Engineer: Which surface of the regulatory protein RecX from Micrococcales does this minibinder cover?

Analyst: A mostly helical face, where nonpolar side chains lie among charged ones. Every structure and binding outcome here is computed, not measured.

Engineer: The target sequence is MSLSGSGGEDALAPVTYLPGAREAEILARAEAEARNLAEGDADSEYAAQERRAENITMHALTRRGQSRAEIGDLLLRREIDVCVAESELDRLERVGLIDDRALAADLVERLRTRKKLGPSALRQELMRRKIDRDAIEEALNEAEEEDGDDLVLELARDRVRRLGGLDRTTAERRLVDFLARKGHGGSGAREAARQALDERDSGYGGDTVHRVQFR

The starting binder, 72 residues long, is SVDADGLTPEERIEEDLREMAKVVRYLRREIKFSPFEQRNISTLERAYAAGLITNDEMVHYLLIIANVARAR

Modelled complex:
Amino acid sequence: MSLSGSGGEDALAPVTYLPGAREAEILARAEAEARNLAEGDADSEYAAQERRAENITMHALTRRGQSRAEIGDLLLRREIDVCVAESELDRLERVGLIDDRALAADLVERLRTRKKLGPSALRQELMRRKIDRDAIEEALNEAEEEDGDDLVLELARDRVRRLGGLDRTTAERRLVDFLARKGHGGSGAREAARQALDERDSGYGGDTVHRVQFR
Amino acid sequence: SVDADGLTPEERIEEDLREMAKVVRYLRREIKFSPFEQRNISTLERAYAAGLITNDEMVHYLLIIANVARAR
Repeated sequence: MSLSGSGGEDALAPVTYLPGAREAEILARAEAEARNLAEGDADSEYAAQERRAENITMHALTRRGQSRAEIGDLLLRREIDVCVAESELDRLERVGLIDDRALAADLVERLRTRKKLGPSALRQELMRRKIDRDAIEEALNEAEEEDGDDLVLELARDRVRRLGGLDRTTAERRLVDFLARKGHGGSGAREAARQALDERDSGYGGDTVHRVQFR
Repeated sequence: SVDADGLTPEERIEEDLREMAKVVRYLRREIKFSPFEQRNISTLERAYAAGLITNDEMVHYLLIIANVARAR
């Protein structure tokens, strides 16, 4: 890498040019242009609100997925004009950065897999996240088709191992209460609890060759 | 008709897509994005290719994502 020469090398960029240098210049120029636009467009209240809304929403959306209603509430709390907020929400949905159906499916998968939550607890969490009602029901229906009823029984079997030393009636009540807290209620949960306790008390781990007797 | 660079409208679109792909590749090399951030970038790539966002919007969104990722 000679820095001297008869003139041609002095006119050329150094050999240290790296892949991506043009791309870095493009981004640096865009950052400078965004600063200049903020100064030039600050005189228009509506345009200033649009830029502010965009910054608010993108920062929120980069931290986690958000429902349409969550972002809408955030924008209103940050005193964004209602018309600006609705336009931003519509745009975010059009581009796919807000998608209540995708958010619901993602949350159901994570919560069901990691915490083994049942439909009522899943619904409660999706509602807390202000997800569209139709998206909630679609996600819950899809999850039910994948797992069926085996999840409740598996959860009961795992939990019953921690209920040693209790009489049958107390163990069953605690197991049913535990399943209810996980979002598994009703007769299905009571049946799963009874079956898990029957399996533990019989010494067999769920072999269906033996008929289970209800008494 | 052609633009100032001698490109038809279709050729301009293809050039813009190619240039934006280089910017995204550069960012992915320079910044270790989380899986969630990678999904947002992929969503933006699809939206840009579909013409749903402008060049300026795409660059602005990428800048915000990059700045948040660097601050982690």

The first candidate makes L27A and E37Y. In the binder's first helix, Leu27 meets the target's own Leu27, and in its second, Glu37 grazes target Thr62. What happens?

Analyst: The calculation strongly disfavors the pair, so the starting design remains the current lead. The binder cannot be placed reliably, leaving no contacts to explain the loss.

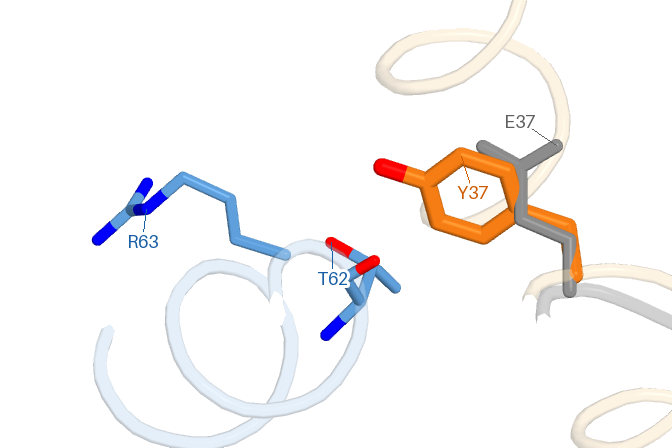
E37Y near target Thr62 and Arg63, with the variant laid onto the earlier pose; old side chains are gray, new ones orange and target residues blue. Here and below, any dashes link polar atoms that lie close in one sampled model; the discussion ignores those that don't recur across predictions.

Engineer: What about E19Q? Glu19, in the binder's first helix, only brushes target Arg22.

Analyst: Predicted binding is essentially unchanged, and the mutation is dropped. Gln19 finds no lasting partner, while binder Ile64 gains contact with target Asn55. The charge at 19 seems to matter little here.

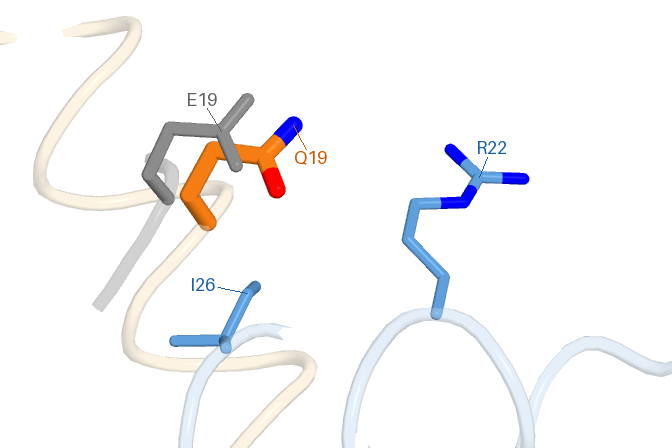
E19Q with target Arg22 and Ile26.

Engineer: Next come E19T, L27F and Y61Q. Besides those first-helix contacts, this affects Tyr61 in the binder's third helix, which lies against target Glu54 and Met58 and hydrogen-bonds to Arg91.

Analyst: The modelled interface deteriorates, so the current lead stays. Thr19 reaches target Arg22, Glu23 and Ile26, and Phe27 still meets target Leu27. Gln61 keeps the hydrogen bond but loses Glu54 and Met58. That lost packing may be the cost, though the three mutations are not separated.

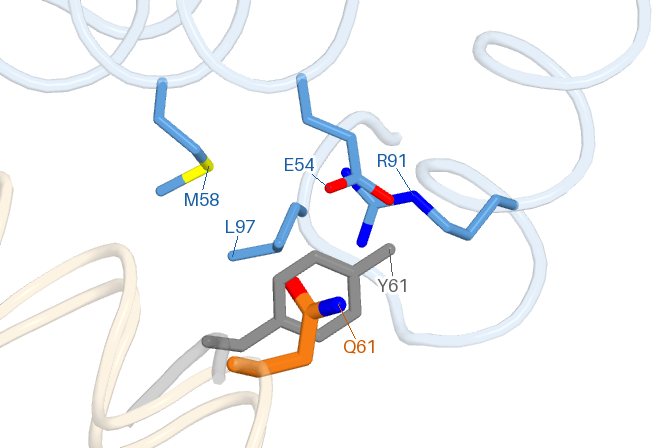
Y61Q with target Glu54, Met58, Arg91 and Leu97.

Engineer: And E19A with Y26K? Glu19 is beside target Arg22, and Tyr26, on the same binder helix, covers target Gly20 and Glu23.

Analyst: The calculation has no real preference, and neither is kept. In a shifted pose, Ala19 touches target Arg22 and Glu23, while Lys26 just skims target Leu27. A new salt bridge from binder Asp16 to Arg22 may help offset the missing ring.

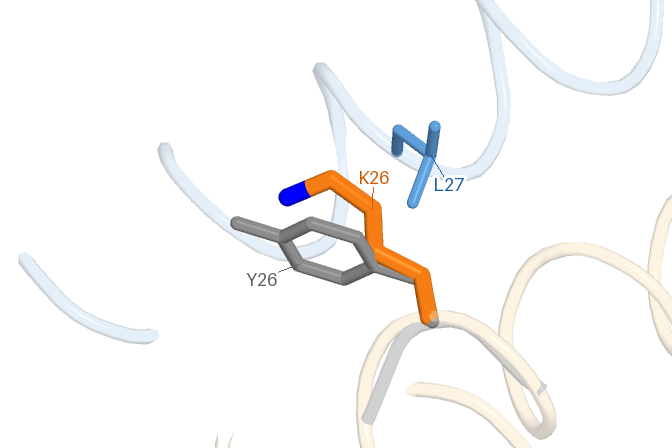
Y26K with target Leu27, the old binder laid onto the new pose.

Engineer: Suppose E19T, again beside target Arg22, comes with V59A. Val59, in the binder's third helix, rests on target Ala30.

Analyst: Predicted binding holds level, and the current lead stands. Thr19 again meets target Arg22, Glu23 and Ile26, while the smaller Ala59 only grazes Ile26 and Ala30. Gains and losses may cancel, or both positions may matter little.

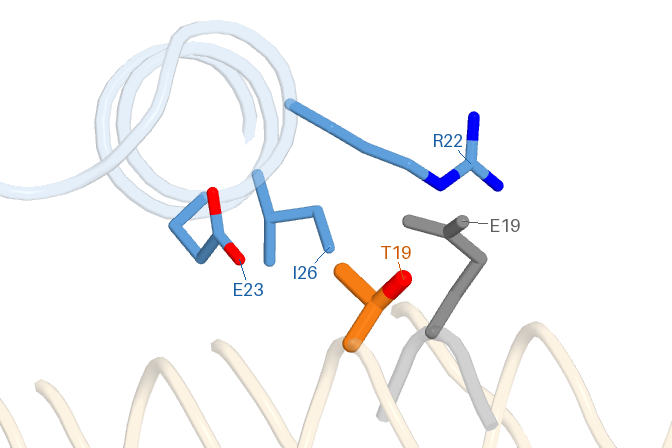
E19T with target Arg22, Glu23 and Ile26.

Engineer: How does L27A fare with R39L? They replace the leucine touching target Leu27 and a second-helix arginine salt-bridged to target Asp106.

Analyst: The modelled interface neither improves nor deteriorates, so both are set aside. The pose shifts, and neither new residue holds a contact. Since L27A is tolerated here, E37Y becomes the likelier cause of the first candidate's loss, although it never appears alone.

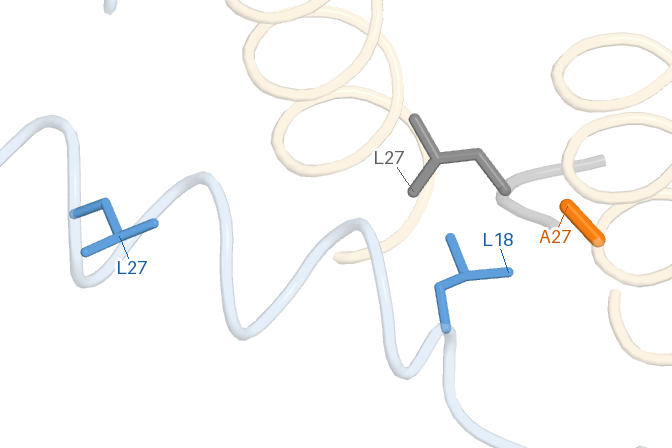
L27A with target Leu18 and Leu27.

Engineer: What does V68I do? Val68, late in the binder's third helix, touches target Thr62.

Analyst: It is predicted to boost binding, and this candidate becomes the current lead. Ile68 keeps Thr62 and also reaches target Met58 and His59. The pose shifts, moving binder Asp56 away from the like-charged target Glu33. Isoleucine's extra carbon probably fills space that valine leaves open.

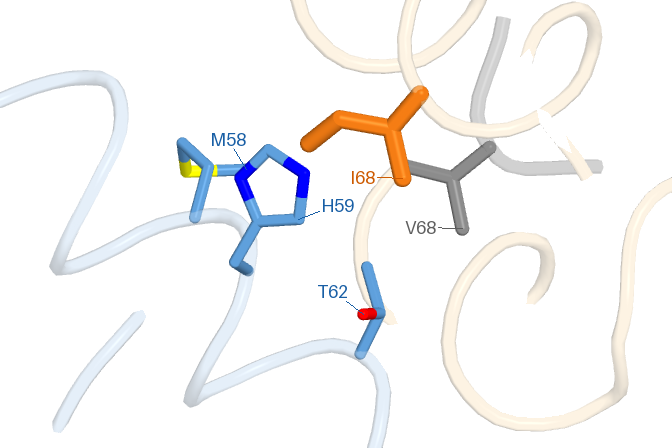
V68I with target Met58, His59 and Thr62.

Engineer: Now K22G and N40M. Lys22, in the binder's first helix, grazes target Glu23. Asn40, in its second, hydrogen-bonds to the backbone of target Leu61 and touches Leu97.

Analyst: The calculation favors the pair, and both enter the current lead. With another shift in pose, Met40 settles among target Met58, Leu61, Thr62 and Leu97, while Gly22 remains marginal. A flexible nonpolar chain suits that greasy patch, making N40M the plausible contributor, though this candidate cannot separate them.

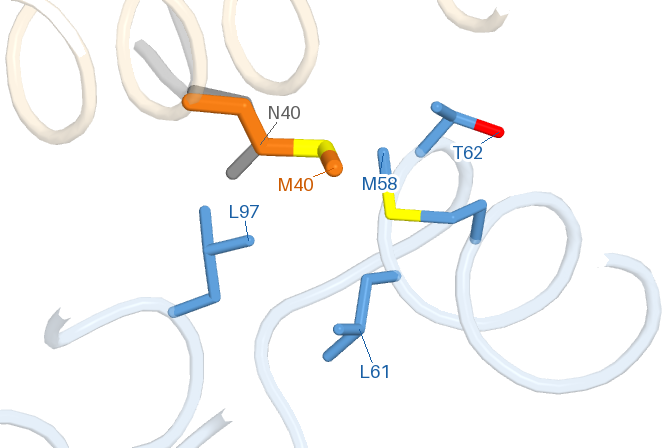
N40M with target Met58, Leu61, Thr62 and Leu97.

Engineer: Then F36Q, I53M and I64M? The binder's second-helix Phe36 lies over target Thr62, Arg63 and Arg64, its loop residue Ile53 meets Val95, and its third-helix Ile64 meets Glu54 and Met58.

Analyst: The modelled interface improves, and all three are carried forward. Gln36 hydrogen-bonds to the backbone of target Leu61 while still touching Thr62 and Arg64. Both methionines keep their predecessors' partners, and binder Tyr61 gains target Val95 and Leu97. An amide may suit this polar edge better than a ring, but the credit belongs to the set.

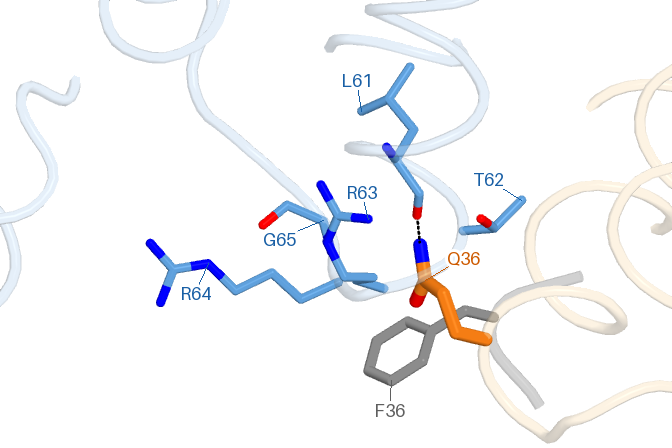
F36Q with target Leu61, Thr62, Arg63, Arg64 and Gly65.

Engineer: Consider E19Y, M40Q and M64A. Binder Glu19 now forms a salt bridge with target Arg22 and touches Ile26. Met40 occupies the patch around target Leu61, and Met64 lies against Glu54 and Met58.

Analyst: Together they are predicted to diminish binding, and none is kept. The binder docks differently: Tyr19 takes over Met40's patch and hydrogen-bonds to the backbone of target Met58, while Gln40 and Ala64 merely brush target Ile26 and Ala30, respectively. Losing both methionines may undermine the earlier pose, or the tyrosine may compete for their site.

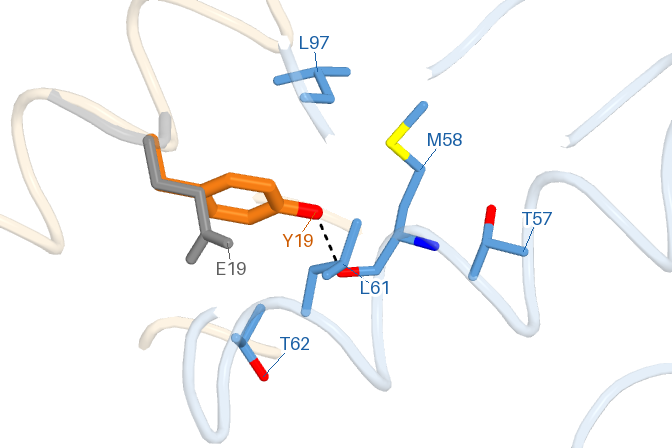
E19Y with target Thr57, Met58, Leu61, Thr62 and Leu97, the old binder laid onto the new pose.

Engineer: What about M53L alone, where the binder's loop meets target Val95?

Analyst: The calculation is indifferent, so methionine stays. Leu53 also touches Val95, though binder Tyr61 loses it. Either nonpolar chain seems adequate.

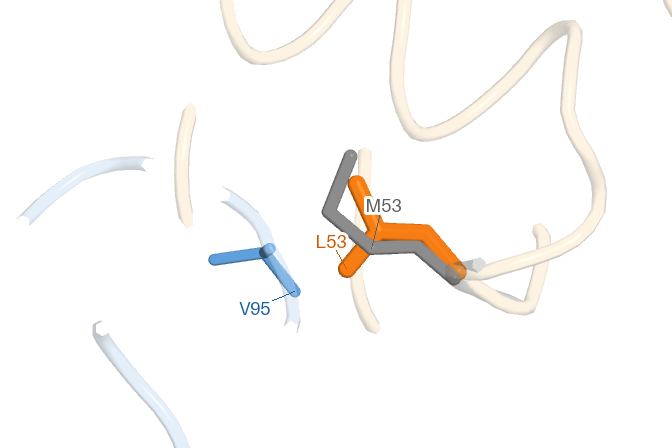
M53L with target Val95.

Engineer: And M53L, by target Val95, together with E19Q and S34T? Binder Glu19 pairs with target Arg22, and Ser34, in a binder loop, skims Thr62.

Analyst: Predicted binding hardly moves, and the current lead is retained. Gln19 loses the salt bridge but keeps target Ile26, while Thr34 and Leu53 mirror the old contacts. That salt bridge appears to contribute little, perhaps because water competes for it.

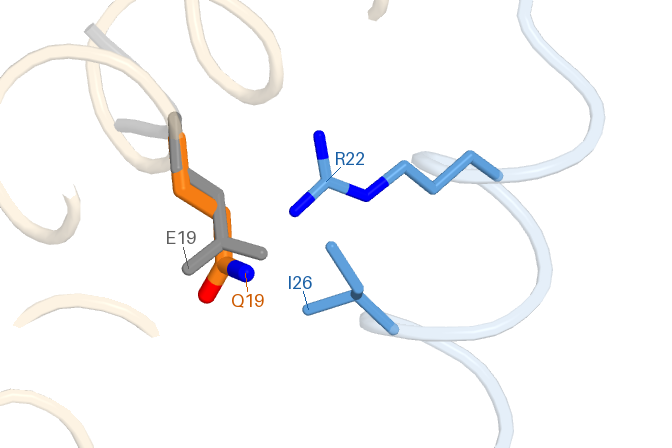
E19Q beside target Arg22 and Ile26.

Engineer: Take G22K, Y61D and L63V. Binder Gly22 grazes target Glu23. Tyr61 touches target Met58, Val95 and Leu97 and hydrogen-bonds to Arg91. Leu63, also in the third helix, meets target Leu27, Ala30 and Glu31.

Analyst: The modelled interface is about as good as before, and nothing is adopted. Lys22 rests on Glu23, and Val63 loses target Leu27. Asp61 gives up Val95 and Leu97 but keeps Met58 and forms a salt bridge with Arg91, which may compensate.

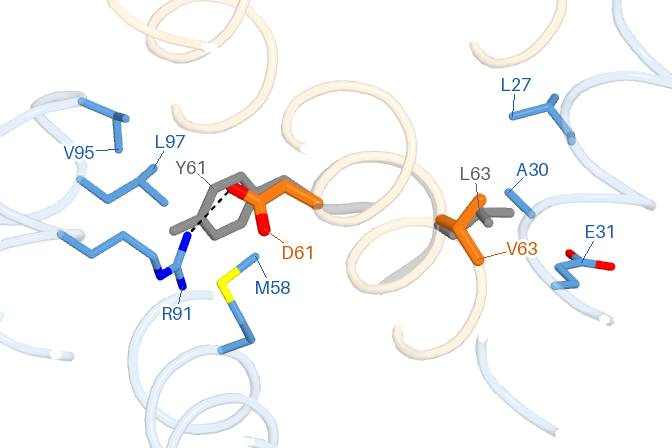
Y61D and L63V with target Leu27, Ala30, Glu31, Met58, Arg91, Val95 and Leu97.

Engineer: What if E19Q accompanies Y61F? Those are the binder's polar links to target Arg22 and Arg91.

Analyst: The pair is neither favored nor disfavored by the calculation, so it is left behind. Gln19 keeps target Ile26. Phe61 cannot make the hydrogen bond but lies against target Met58, Arg91, Val95 and Leu97, suggesting that the ring can serve without its hydroxyl.

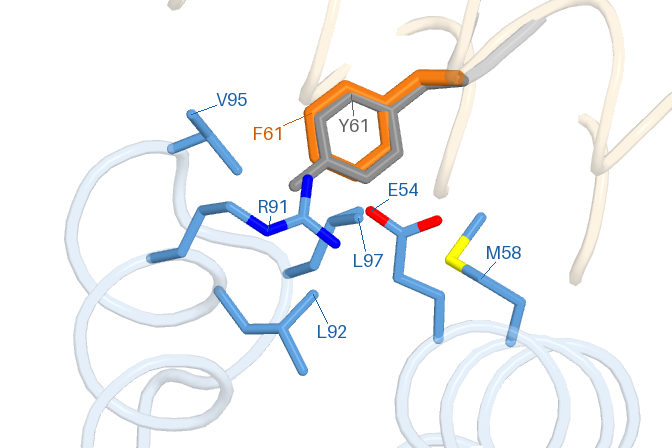
Y61F with target Glu54, Met58, Arg91, Leu92, Val95 and Leu97.

Engineer: Another candidate has Y26L, Y61D and I68Y. Binder Tyr26 covers target Gly20, Glu23, Ala24 and Leu27; Tyr61 sits between Met58 and Arg91; and Ile68 spans Met58, His59 and Thr62.

Analyst: No clear change in binding is predicted, and the current lead stays. Leu26 retains only Glu23 and Ala24, and Asp61 again pairs with Arg91. Tyr68 keeps isoleucine's partners and adds a hydrogen bond to the backbone of target Asn55, so there seems to be room for a larger residue.

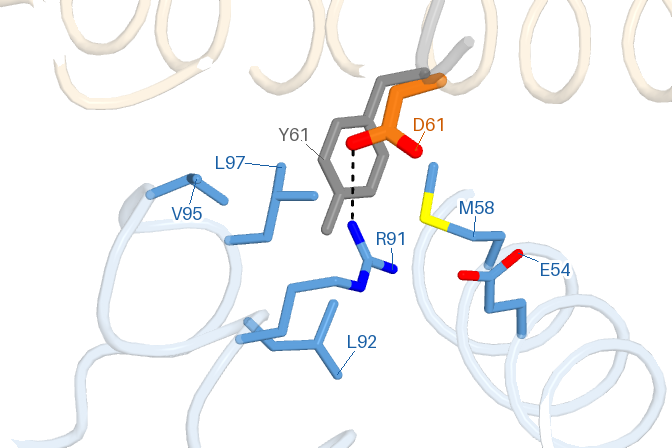
Y61D with target Glu54, Met58, Arg91, Leu92, Val95 and Leu97.

Engineer: How about Y61M and M64L? Both binder residues touch target Met58, with Tyr61 also bonded to Arg91 and Met64 against Glu54.

Analyst: The modelled interface comes out much the same, and neither is taken up. Met61 contacts Met58 and Arg91 without the hydrogen bond, and Leu64 keeps Glu54 and Met58. Keeping Met58 covered may matter more than which side chain does it.

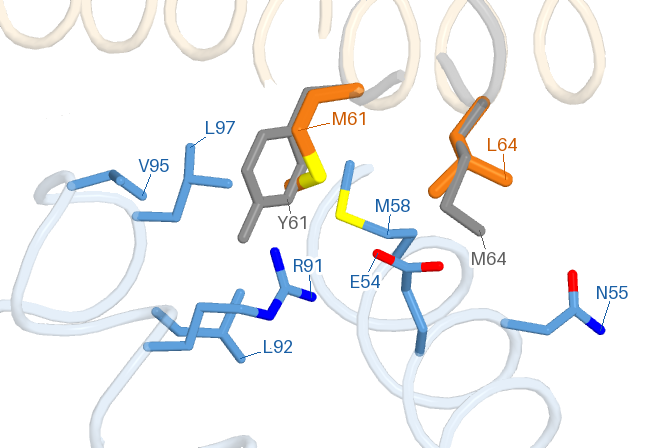
Y61M and M64L with target Glu54, Asn55, Met58, Arg91, Leu92, Val95 and Leu97.

Engineer: And E19S, R29Y and L52V? Binder Glu19 pairs with target Arg22, first-helix Arg29 brushes Gly20, and loop residue Leu52 lightly touches Arg94 and Val95.

Analyst: The calculation rates this about level with the current lead, which stays. Ser19 only skims target Ile26, and Tyr29 holds no contact. Val52 sits closer to Arg94 and Val95, with a backbone hydrogen bond to Arg94. These peripheral changes may be small or may offset one another.

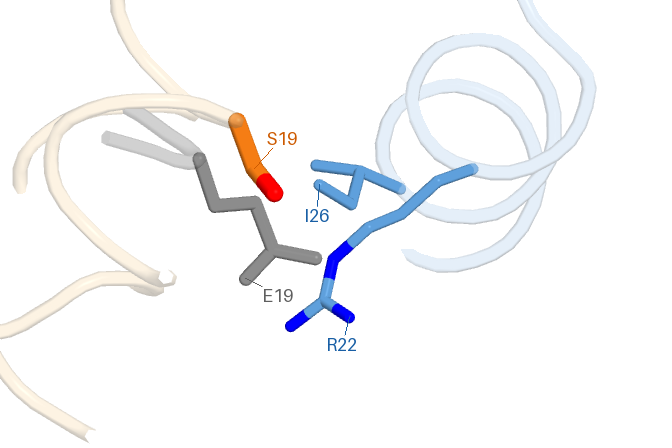
E19S with target Arg22 and Ile26.

Engineer: What does L44I do? Leu44, in the binder's second helix, rests against target Val95 and Leu97.

Analyst: Predicted binding is little affected, and leucine is kept. Ile44 loses Val95 and only grazes Leu97, but binder Thr43 gains contact with Leu97, possibly making up the difference.

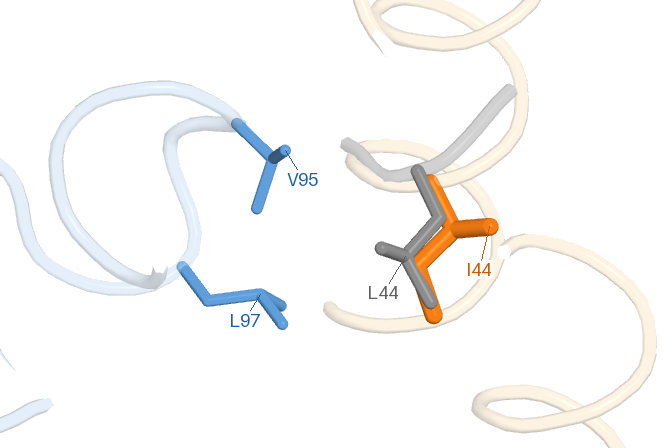
L44I with target Val95 and Leu97.

Engineer: Which design is best overall?

Analyst: The one carrying K22G, F36Q, N40M, I53M, I64M and V68I. The calculation strongly favors it over the start, and its interface is predicted with confidence.

Its sequence is SVDADGLTPEERIEEDLREMAGVVRYLRREIKFSPQEQRMISTLERAYAAGLMTNDEMVHYLLMIANIARAR

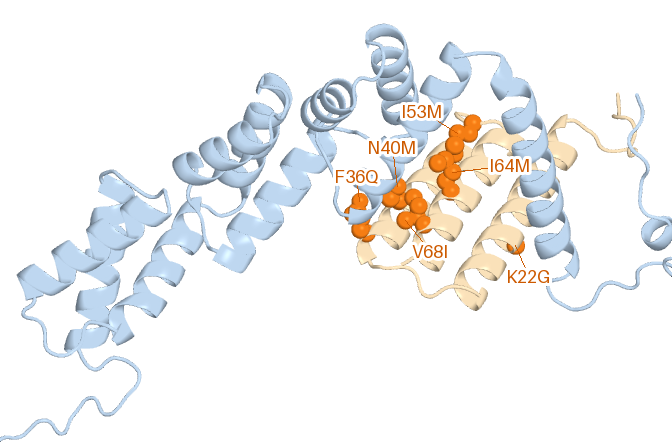
The final complex, with the target pale blue, the binder pale orange and side chains that differ from the start as orange spheres.

Engineer: So what does this target want from a binder?

Analyst: The predictions favor nonpolar coverage of target Met58, Leu61, Thr62, Val95 and Leu97. Binder position 68 does better with isoleucine than valine, the only gain traced to a single mutation. The favored combinations put methionine at 40, in the middle of that patch, and glutamine at 36, bonding to the target backbone at its edge. Methionine or leucine serves at 53 and 64.

Binder position 61 accepts an aromatic ring, methionine or aspartate in the combinations tried, all of which keep contact with target Met58. Glutamine loses that contact and appears in a disfavored candidate. The binder's first helix seems more forgiving, and its salt bridge to target Arg22 looks dispensable.

The predictions argue against tyrosine at binder position 37, at least with L27A, and against replacing the methionines at 40 and 64 with polar or tiny residues while placing tyrosine at 19. Both warnings rest on combined mutations, and whether any of these designs really binds is unknown.